A proline in a target loop sits at the centre of this site, with aromatic and aliphatic side chains from both antibody chains gathered around it. The target is a DUF861 domain-containing protein from Acidithiobacillus, and the binder is an antibody Fv. All structures and effects described here come from modelling, and none has been checked by experiment.

Target sequence: MTMEYISGAQRATLQSMGLPNDNGFMKDFLGSNDKSTPLTCGFFRMEKGDPLTYKYGFDEMKLVVEGEVIVTDESGQSRKGIPGDIFYFSSGSEITFSSASCATIFYCALREMISSV

Starting design: VH: DVQLQESGPSLVKPSQTLSLTCSVTGDSVTSSLWSWIRKFPGNRLEYMGYVATYGYIAYNPSLKSRISITRDTSKNQYYLDLNSVTTEDTATYYCANEKKGYWGQGTLVTVSA VL: DIVLTQSPATLSVTPGNSVSLSCRASQSIGSYFHWYQQKSHESPRLLIKAASESLSGIPSRFSGSGSGTDFTLSINSVETEDFGMYFCQQYYNNLPTFGGGTKLEIK

In silico complex, binder last:
Amino acid sequence: MTMEYISGAQRATLQSMGLPNDNGFMKDFLGSNDKSTPLTCGFFRMEKGDPLTYKYGFDEMKLVVEGEVIVTDESGQSRKGIPGDIFYFSSGSEITFSSASCATIFYCALREMISSV
Amino acid sequence: DVQLQESGPSLVKPSQTLSLTCSVTGDSVTSSLWSWIRKFPGNRLEYMGYVATYGYIAYNPSLKSRISITRDTSKNQYYLDLNSVTTEDTATYYCANEKKGYWGQGTLVTVSA
Amino acid sequence: DIVLTQSPATLSVTPGNSVSLSCRASQSIGSYFHWYQQKSHESPRLLIKAASESLSGIPSRFSGSGSGTDFTLSINSVETEDFGMYFCQQYYNNLPTFGGGTKLEIK
């Protein structure tokens, strides 16, 4: 029944996603460790580069905390996210992310934590 | 010592699904970019797709309707499924982490009636 | 789509001579570019990374240069073990692509 706390998580070193030009970084920071109702949060960093397309197998919210991101859904709707903006993606969504500069984004997702070792 | 080993059928009939397994030892399939690349007769290479850290997947657009790349972290393996094959899919198939310079030895798959 | 065009398609050389292989990109890709070597019956081998970075275990007679759209692989004093296929690869966008290859063969 105690809270968990990570100081300075926004500025922590994130791990490379291993992409060909290395423009995506992320790290899960805290999770419920509850397999029936898993909840995980972390940060995603995107540098300028080719867009990333992701098919969600879970629900996720993203909050832009730094920079700018262009988010395009499979209907073709596109939004520019700036700090303070929130996105919600439901399971089954196919979403494309890009940035003309860079972005740092907090996420909260209905999934178990992933080790990228 | 990182080793990659392709396994699967060497002969597949047209319209069937080509399914290959890459077994990885000495590194984790969750830790970097793990790809499928094929070499056609005539020595042309084609990058088919990859799975990266945190499960991000990208496919060659010319294959997107037919290709699936998946992984099993408990077995440290990743997989290629290519649906609806034709004789034009005859090639040597490699699994690779080409960023780190690791390649399997390749497996020739022939698509023939 | 980023297209890589390799030239020449075939290059015949007497061992001991030096050669250069060309690869051109259809758009600027900075130095997001690799050279691979593939000998008969072998898997491809990373030869030069990031257009010009040398690699442990690769003979020093191999060197790469260029950025943007024009890239060159140089082989000083070709040895008999160097014959085979050479491929360029871009990794600028989210899906890498290969050039069509240059076959290096004995003259």

Numbering runs sequentially along each chain. Binder residues are marked VH or VL, and unmarked residues belong to the target. The proline is P20, in the loop from Q15 to D22. The site also includes the G49 to P51 loop and the strand residues L52, T53 and Y54. Each variant is compared with the baseline, the best design so far.

## Variant 1: VL S54L

The replacement is S to L at position 54 of VL, a CDR-L2 serine with no stable target contact. It is predicted to be harmless, and the baseline stays. Leucine makes no lasting contact either, although a hydrogen bond from VH T53 to the M17 backbone disappears.

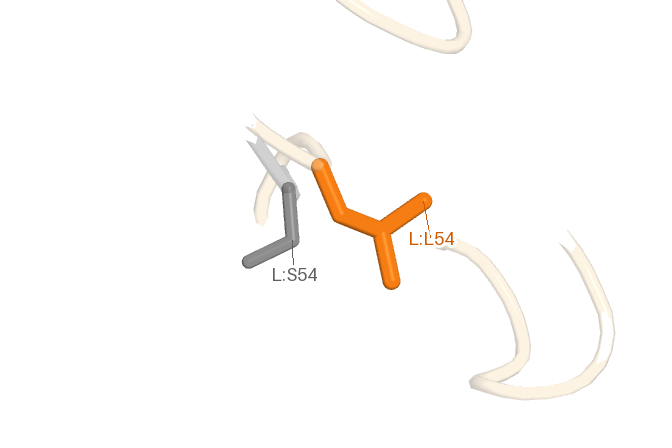
VL S54L with the old binder overlaid on the new pose, the old side chain gray and the new one orange; target residues, blue in close-ups, are too distant to appear. Throughout, dashed lines are the polar contacts of just the one model drawn; the text follows the consensus of the predictions, so the two can differ.

## Variant 2: VL Y91W

In CDR-L3, Y to W at position 91 of VL changes a ring that rests against P20. Predicted affinity is far lower, and no reliable pose emerges. The larger indole may crowd the proline.

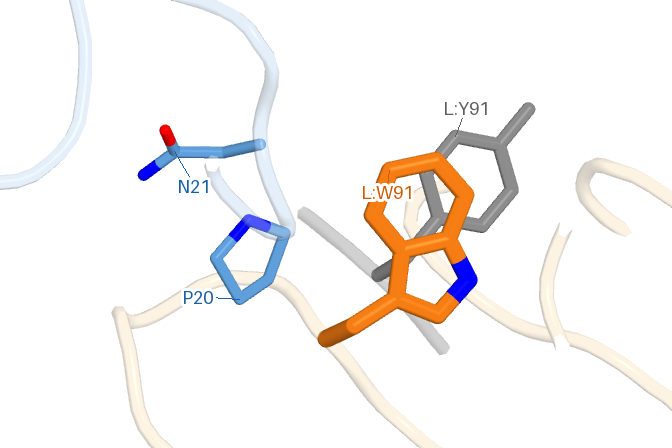
VL Y91W with target P20 and N21.

## Variant 3: VL N94E

This variant has N to E at position 94 of VL, where the CDR-L3 asparagine touches L52 and forms a backbone hydrogen bond with D50. The modelled interaction gets much weaker, and the complex cannot be placed with confidence. A longer, negatively charged side chain plausibly fits badly between a leucine and an aspartate.

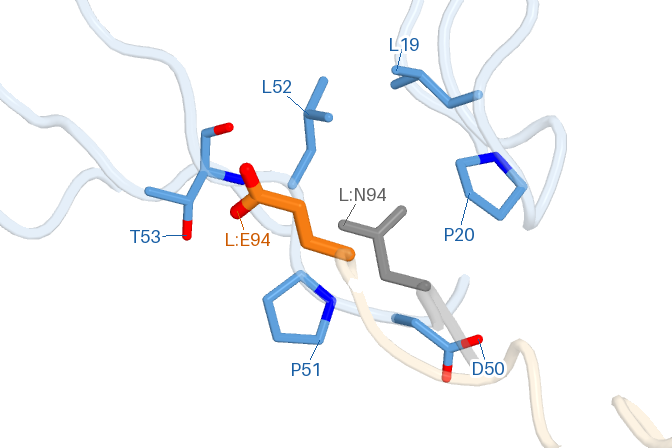
VL N94E with target L19, P20 and D50 to T53.

## Variant 4: VL Y91R

The tyrosine against P20 changes again, with Y to R at position 91 of VL. Predicted affinity is about the same, so tyrosine stays. Arginine still lies against P20, while VH L33 loses L19 and VH Y56 loses M17. Its flexible chain can apparently cover the proline without an aromatic ring.

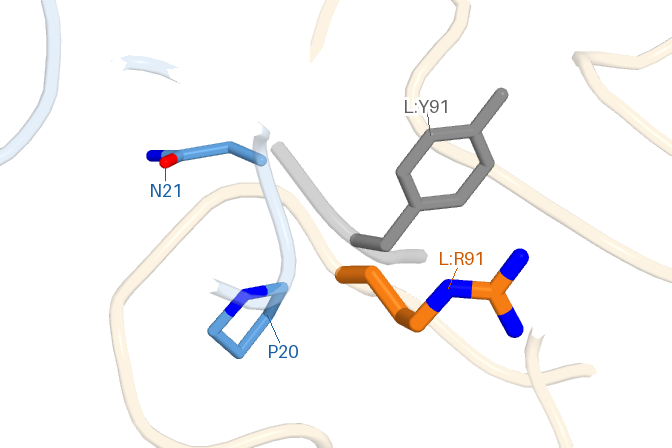
VL Y91R with target P20 and N21.

## Variant 5: VH T53W

In CDR-H2, T to W at position 53 of VH alters a residue that touches M17 and hydrogen bonds to its backbone. The replacement is predicted to be very harmful and leaves no dependable pose. The chains approach backbone to backbone here, probably leaving too little room for tryptophan.

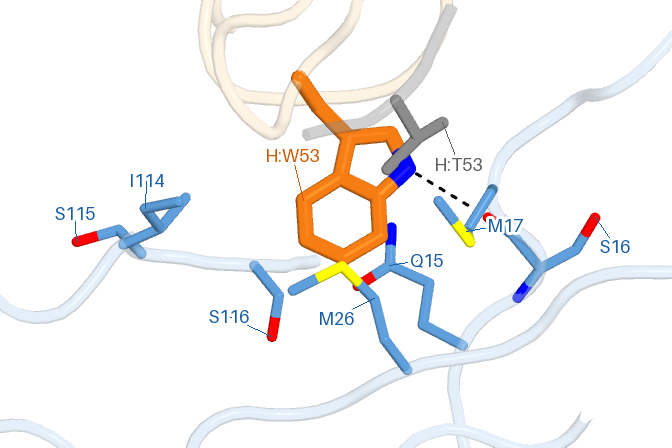
VH T53W with target Q15 to M17, M26 and I114 to S116.

## Variant 6: VH Y54F

Y to F at position 54 of VH removes the hydroxyl from a CDR-H2 ring that contacts M17, M26, I114 and S116. The modelled interaction gets stronger, and this variant becomes the baseline. Phenylalanine keeps those neighbours and adds Q15. The patch is largely hydrophobic, so it likely suits a ring with no polar tip to bury.

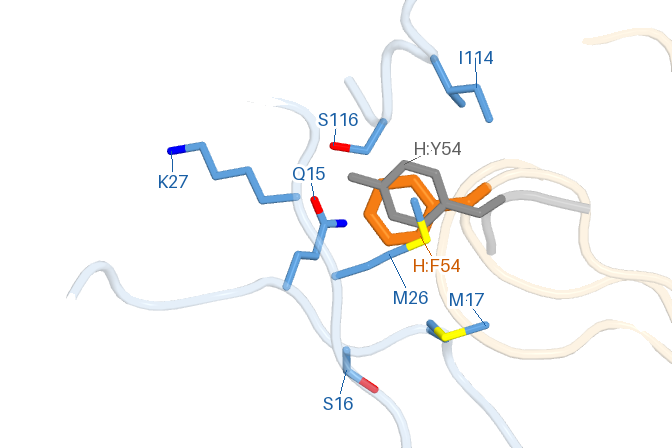
VH Y54F with target Q15 to M17, M26, K27, I114 and S116.

## Variant 7: VL P96I

The replacement is P to I at position 96 of VL, a CDR-L3 proline in contact with P20. Predicted affinity is higher, and the isoleucine is carried forward alongside VH F54.

Isoleucine also touches P20, and the contact changes occur elsewhere. VL Y32 gains G49 and a hydrogen bond to the D50 backbone, and VL N93 reaches P51. Meanwhile VH L33 loses L19, VH Y56 loses its packing against T53, and VH K99 loses a salt bridge with D22. Removing the proline may let CDR-L3 settle differently, bringing VL against the G49 to P51 loop.

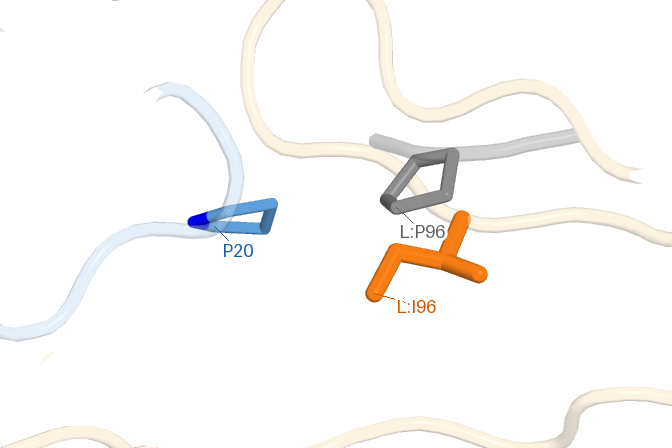
VL P96I with target P20.

## Variant 8: VL N94S

N to S at position 94 of VL shortens a side chain that, in the current baseline, contacts L19, P20 and L52 and hydrogen bonds to N21. The modelled interaction gets far weaker, with no trustworthy pose. Serine may be too small to span these residues.

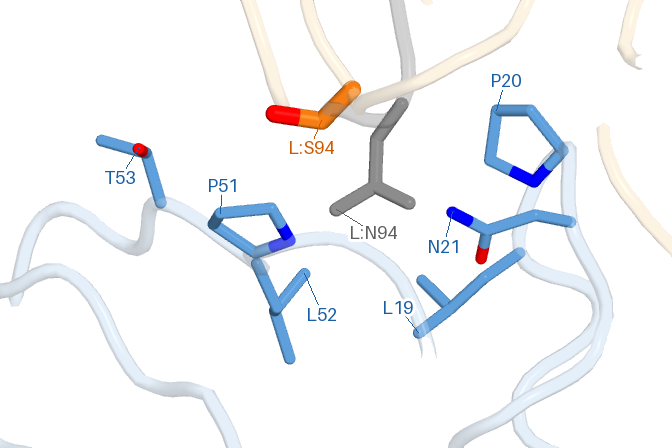
VL N94S with target L19 to N21 and P51 to T53.

## Variant 9: VL N94Q

N to Q at position 94 of VL keeps the amide but lengthens the residue lying among L19, P20, N21 and L52. Predicted affinity is much lower. Glutamine only grazes P20, P51, L52 and T53, and VL Y32 loses G49 and D50. New contacts elsewhere, including a salt bridge from VH K64 to E94, do not compensate. Length appears to matter even when the amide is kept.

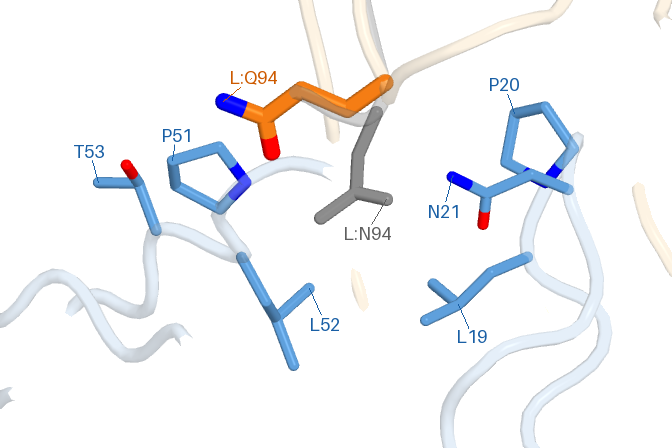
VL N94Q with target L19 to N21 and P51 to T53.

## Variant 10: VL N93G

N to G at position 93 of VL removes a CDR-L3 side chain. The baseline asparagine touches P51, hydrogen bonds to T53 and its backbone, and makes a backbone hydrogen bond with D50. The replacement is predicted to be strongly harmful. Glycine keeps only the D50 bond, while VL Y32 loses G49 and its hydrogen bond to D50. The amide probably anchors the loop to the target strand.

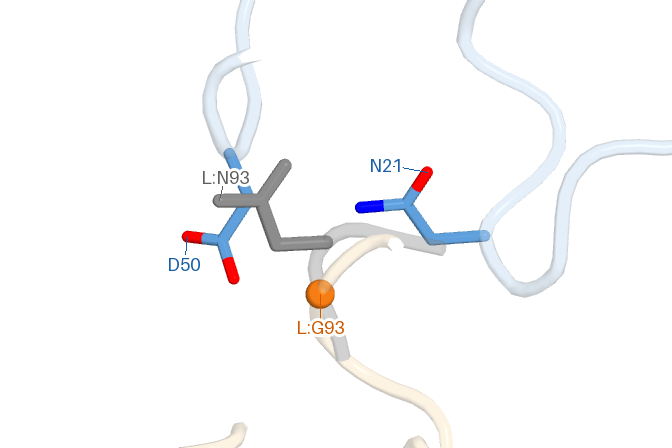
VL N93G with target N21 and D50, the old binder overlaid on the new pose.

## Variant 11: VL Y32K

In CDR-L1, Y to K at position 32 of VL replaces a tyrosine that covers G49 and D50 and hydrogen bonds to the D50 backbone. The modelled interaction gets much weaker. Lysine touches N21 and forms a salt bridge with D50, but VL N93 loses its hydrogen bonds to D50 and T53. A probably exposed charge pair seems a poor exchange for the ring and the network beside it.

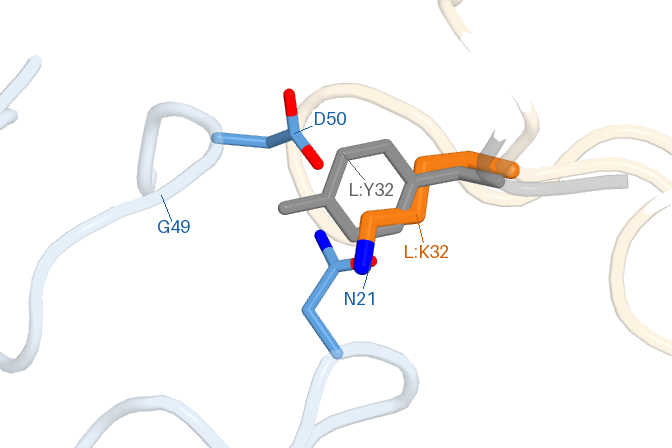
VL Y32K with target N21, G49 and D50.

## Variant 12: VL Y91W

Y to W at position 91 of VL, against P20, now comes in the baseline carrying VH F54 and VL I96. Predicted affinity is lower. This time there is a pose, with tryptophan touching P20 and N21, but VL Y32 loses G49 and VL N94 loses L52. The rigid indole may displace its neighbours in a way flexible arginine need not.

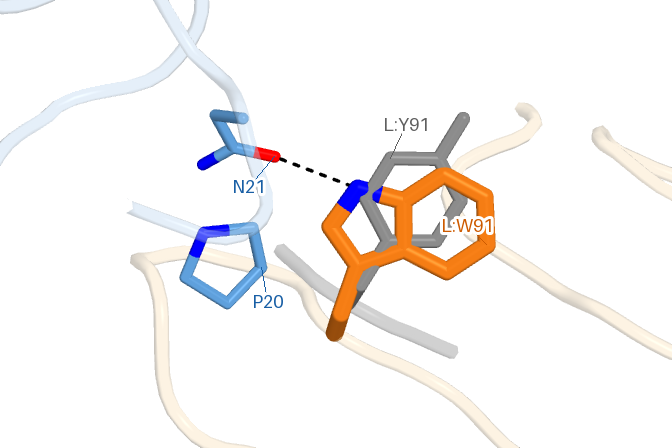
VL Y91W with target P20 and N21.

## Variant 13: VH F54H

F to H at position 54 of VH changes the ring lying against Q15, M17, M26 and I114. It is predicted to be very harmful. Histidine retains M17 and M26 but loses Q15 and I114, and hydrogen bonds gained elsewhere do not offset this. As with tyrosine, polarity seems to count against the ring, and histidine is smaller too.

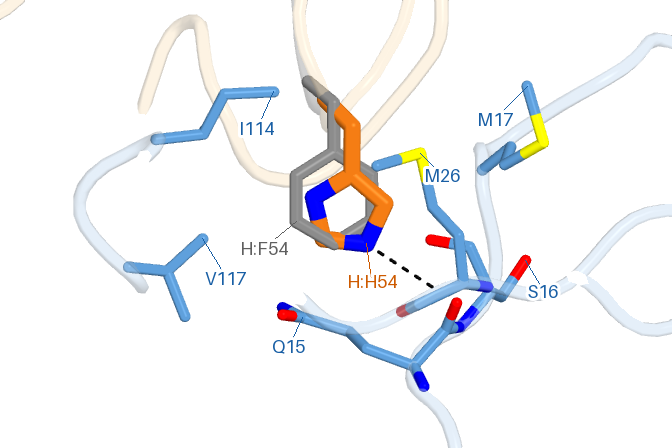
VH F54H with target Q15 to M17, M26, I114 and V117.

## Variant 14: VL N94D

N to D at position 94 of VL keeps the shape that contacts L19, P20, N21 and L52 while adding a charge. Predicted affinity is far lower, and the pose is unresolved. Aspartate lacks the amide's hydrogen bond donor and would sit among nonpolar residues. Together with the serine, glutamine and glutamate results, this suggests a need for both asparagine's size and its neutrality.

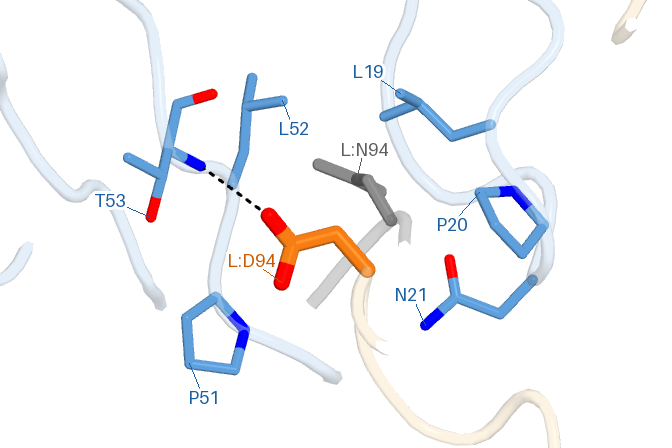
VL N94D with target L19 to N21 and P51 to T53.

## Variant 15: VL N93S

N to S at position 93 of VL shortens the residue that touches P51 and hydrogen bonds with D50 and T53. The modelled interaction gets far weaker. Serine merely rests against D50, and VL Y32 loses G49 and D50, although VL Y92 and VL N94 gain backbone hydrogen bonds. Like glycine, serine probably cannot reach T53.

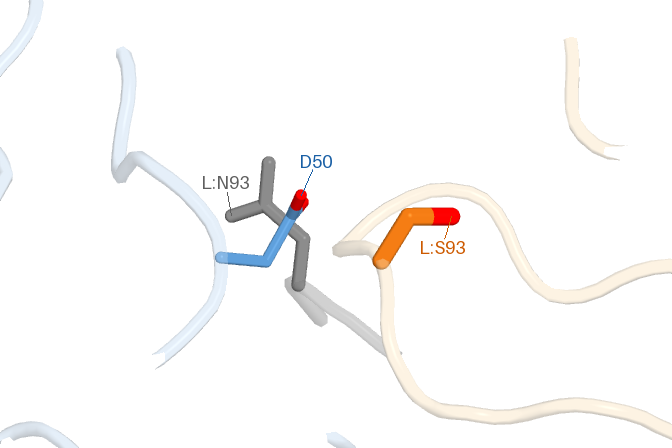
VL N93S with target D50, the old binder overlaid on the new pose.

## Variant 16: VL I96L

I to L at position 96 of VL moves the branch point of a side chain touching P20. Predicted affinity is much lower. Leucine still meets P20, so the direct contact does not explain the result. VL Y32, however, loses G49 and D50, suggesting that isoleucine's particular shape supports the arrangement of the VL loops.

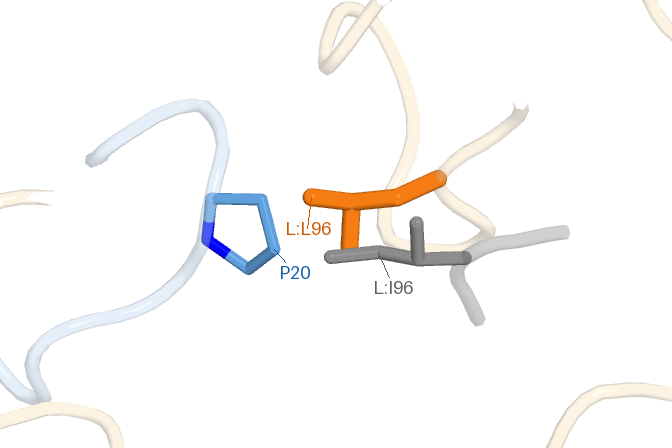
VL I96L with target P20.

## The best design

The best design is variant 7, which combines Y to F at position 54 of VH with P to I at position 96 of VL. Its predicted affinity is far higher than that of the starting design, and the modelled interface has moderate confidence.

Final design: VH: DVQLQESGPSLVKPSQTLSLTCSVTGDSVTSSLWSWIRKFPGNRLEYMGYVATFGYIAYNPSLKSRISITRDTSKNQYYLDLNSVTTEDTATYYCANEKKGYWGQGTLVTVSA VL: DIVLTQSPATLSVTPGNSVSLSCRASQSIGSYFHWYQQKSHESPRLLIKAASESLSGIPSRFSGSGSGTDFTLSINSVETEDFGMYFCQQYYNNLITFGGGTKLEIK

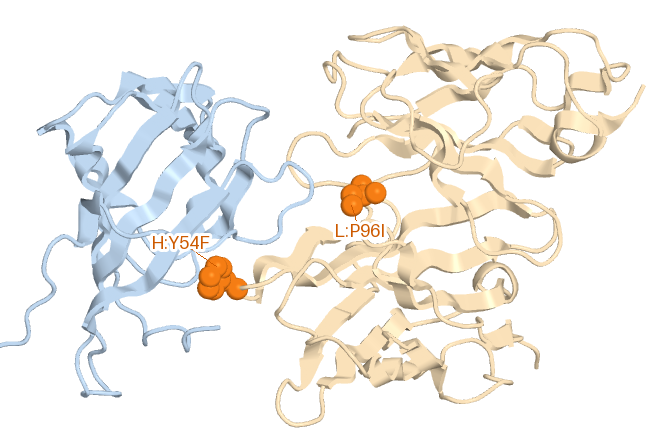
The whole final complex, with the target pale blue, the binder pale orange and the side chains that differ from the start as orange spheres.

## What the target wants

The predictions favor enclosing P20 with VH L33, VH Y50, VL Y91, VL N94 and VL I96. At VL 96 they prefer isoleucine to proline or leucine. At VL 91 they accept tyrosine, and arginine in the starting design, but disfavor tryptophan.

The M17, M26 and I114 patch is best served by a nonpolar ring, phenylalanine at VH 54, over tyrosine or histidine. Beside it, the models favor the compact VH T53 over a bulky tryptophan. VH Y56 contacts L19, L52 and Y54, though its alternatives are unexplored.

From G49 to T53, the predictions favor packing combined with neutral hydrogen bonds: tyrosine at VL 32, asparagine at VL 93 to reach T53, and asparagine at VL 94 between N21 and L52. They argue against shortening either asparagine, lengthening or acidifying VL 94, and trading VL Y32 for a lysine salt bridge with D50.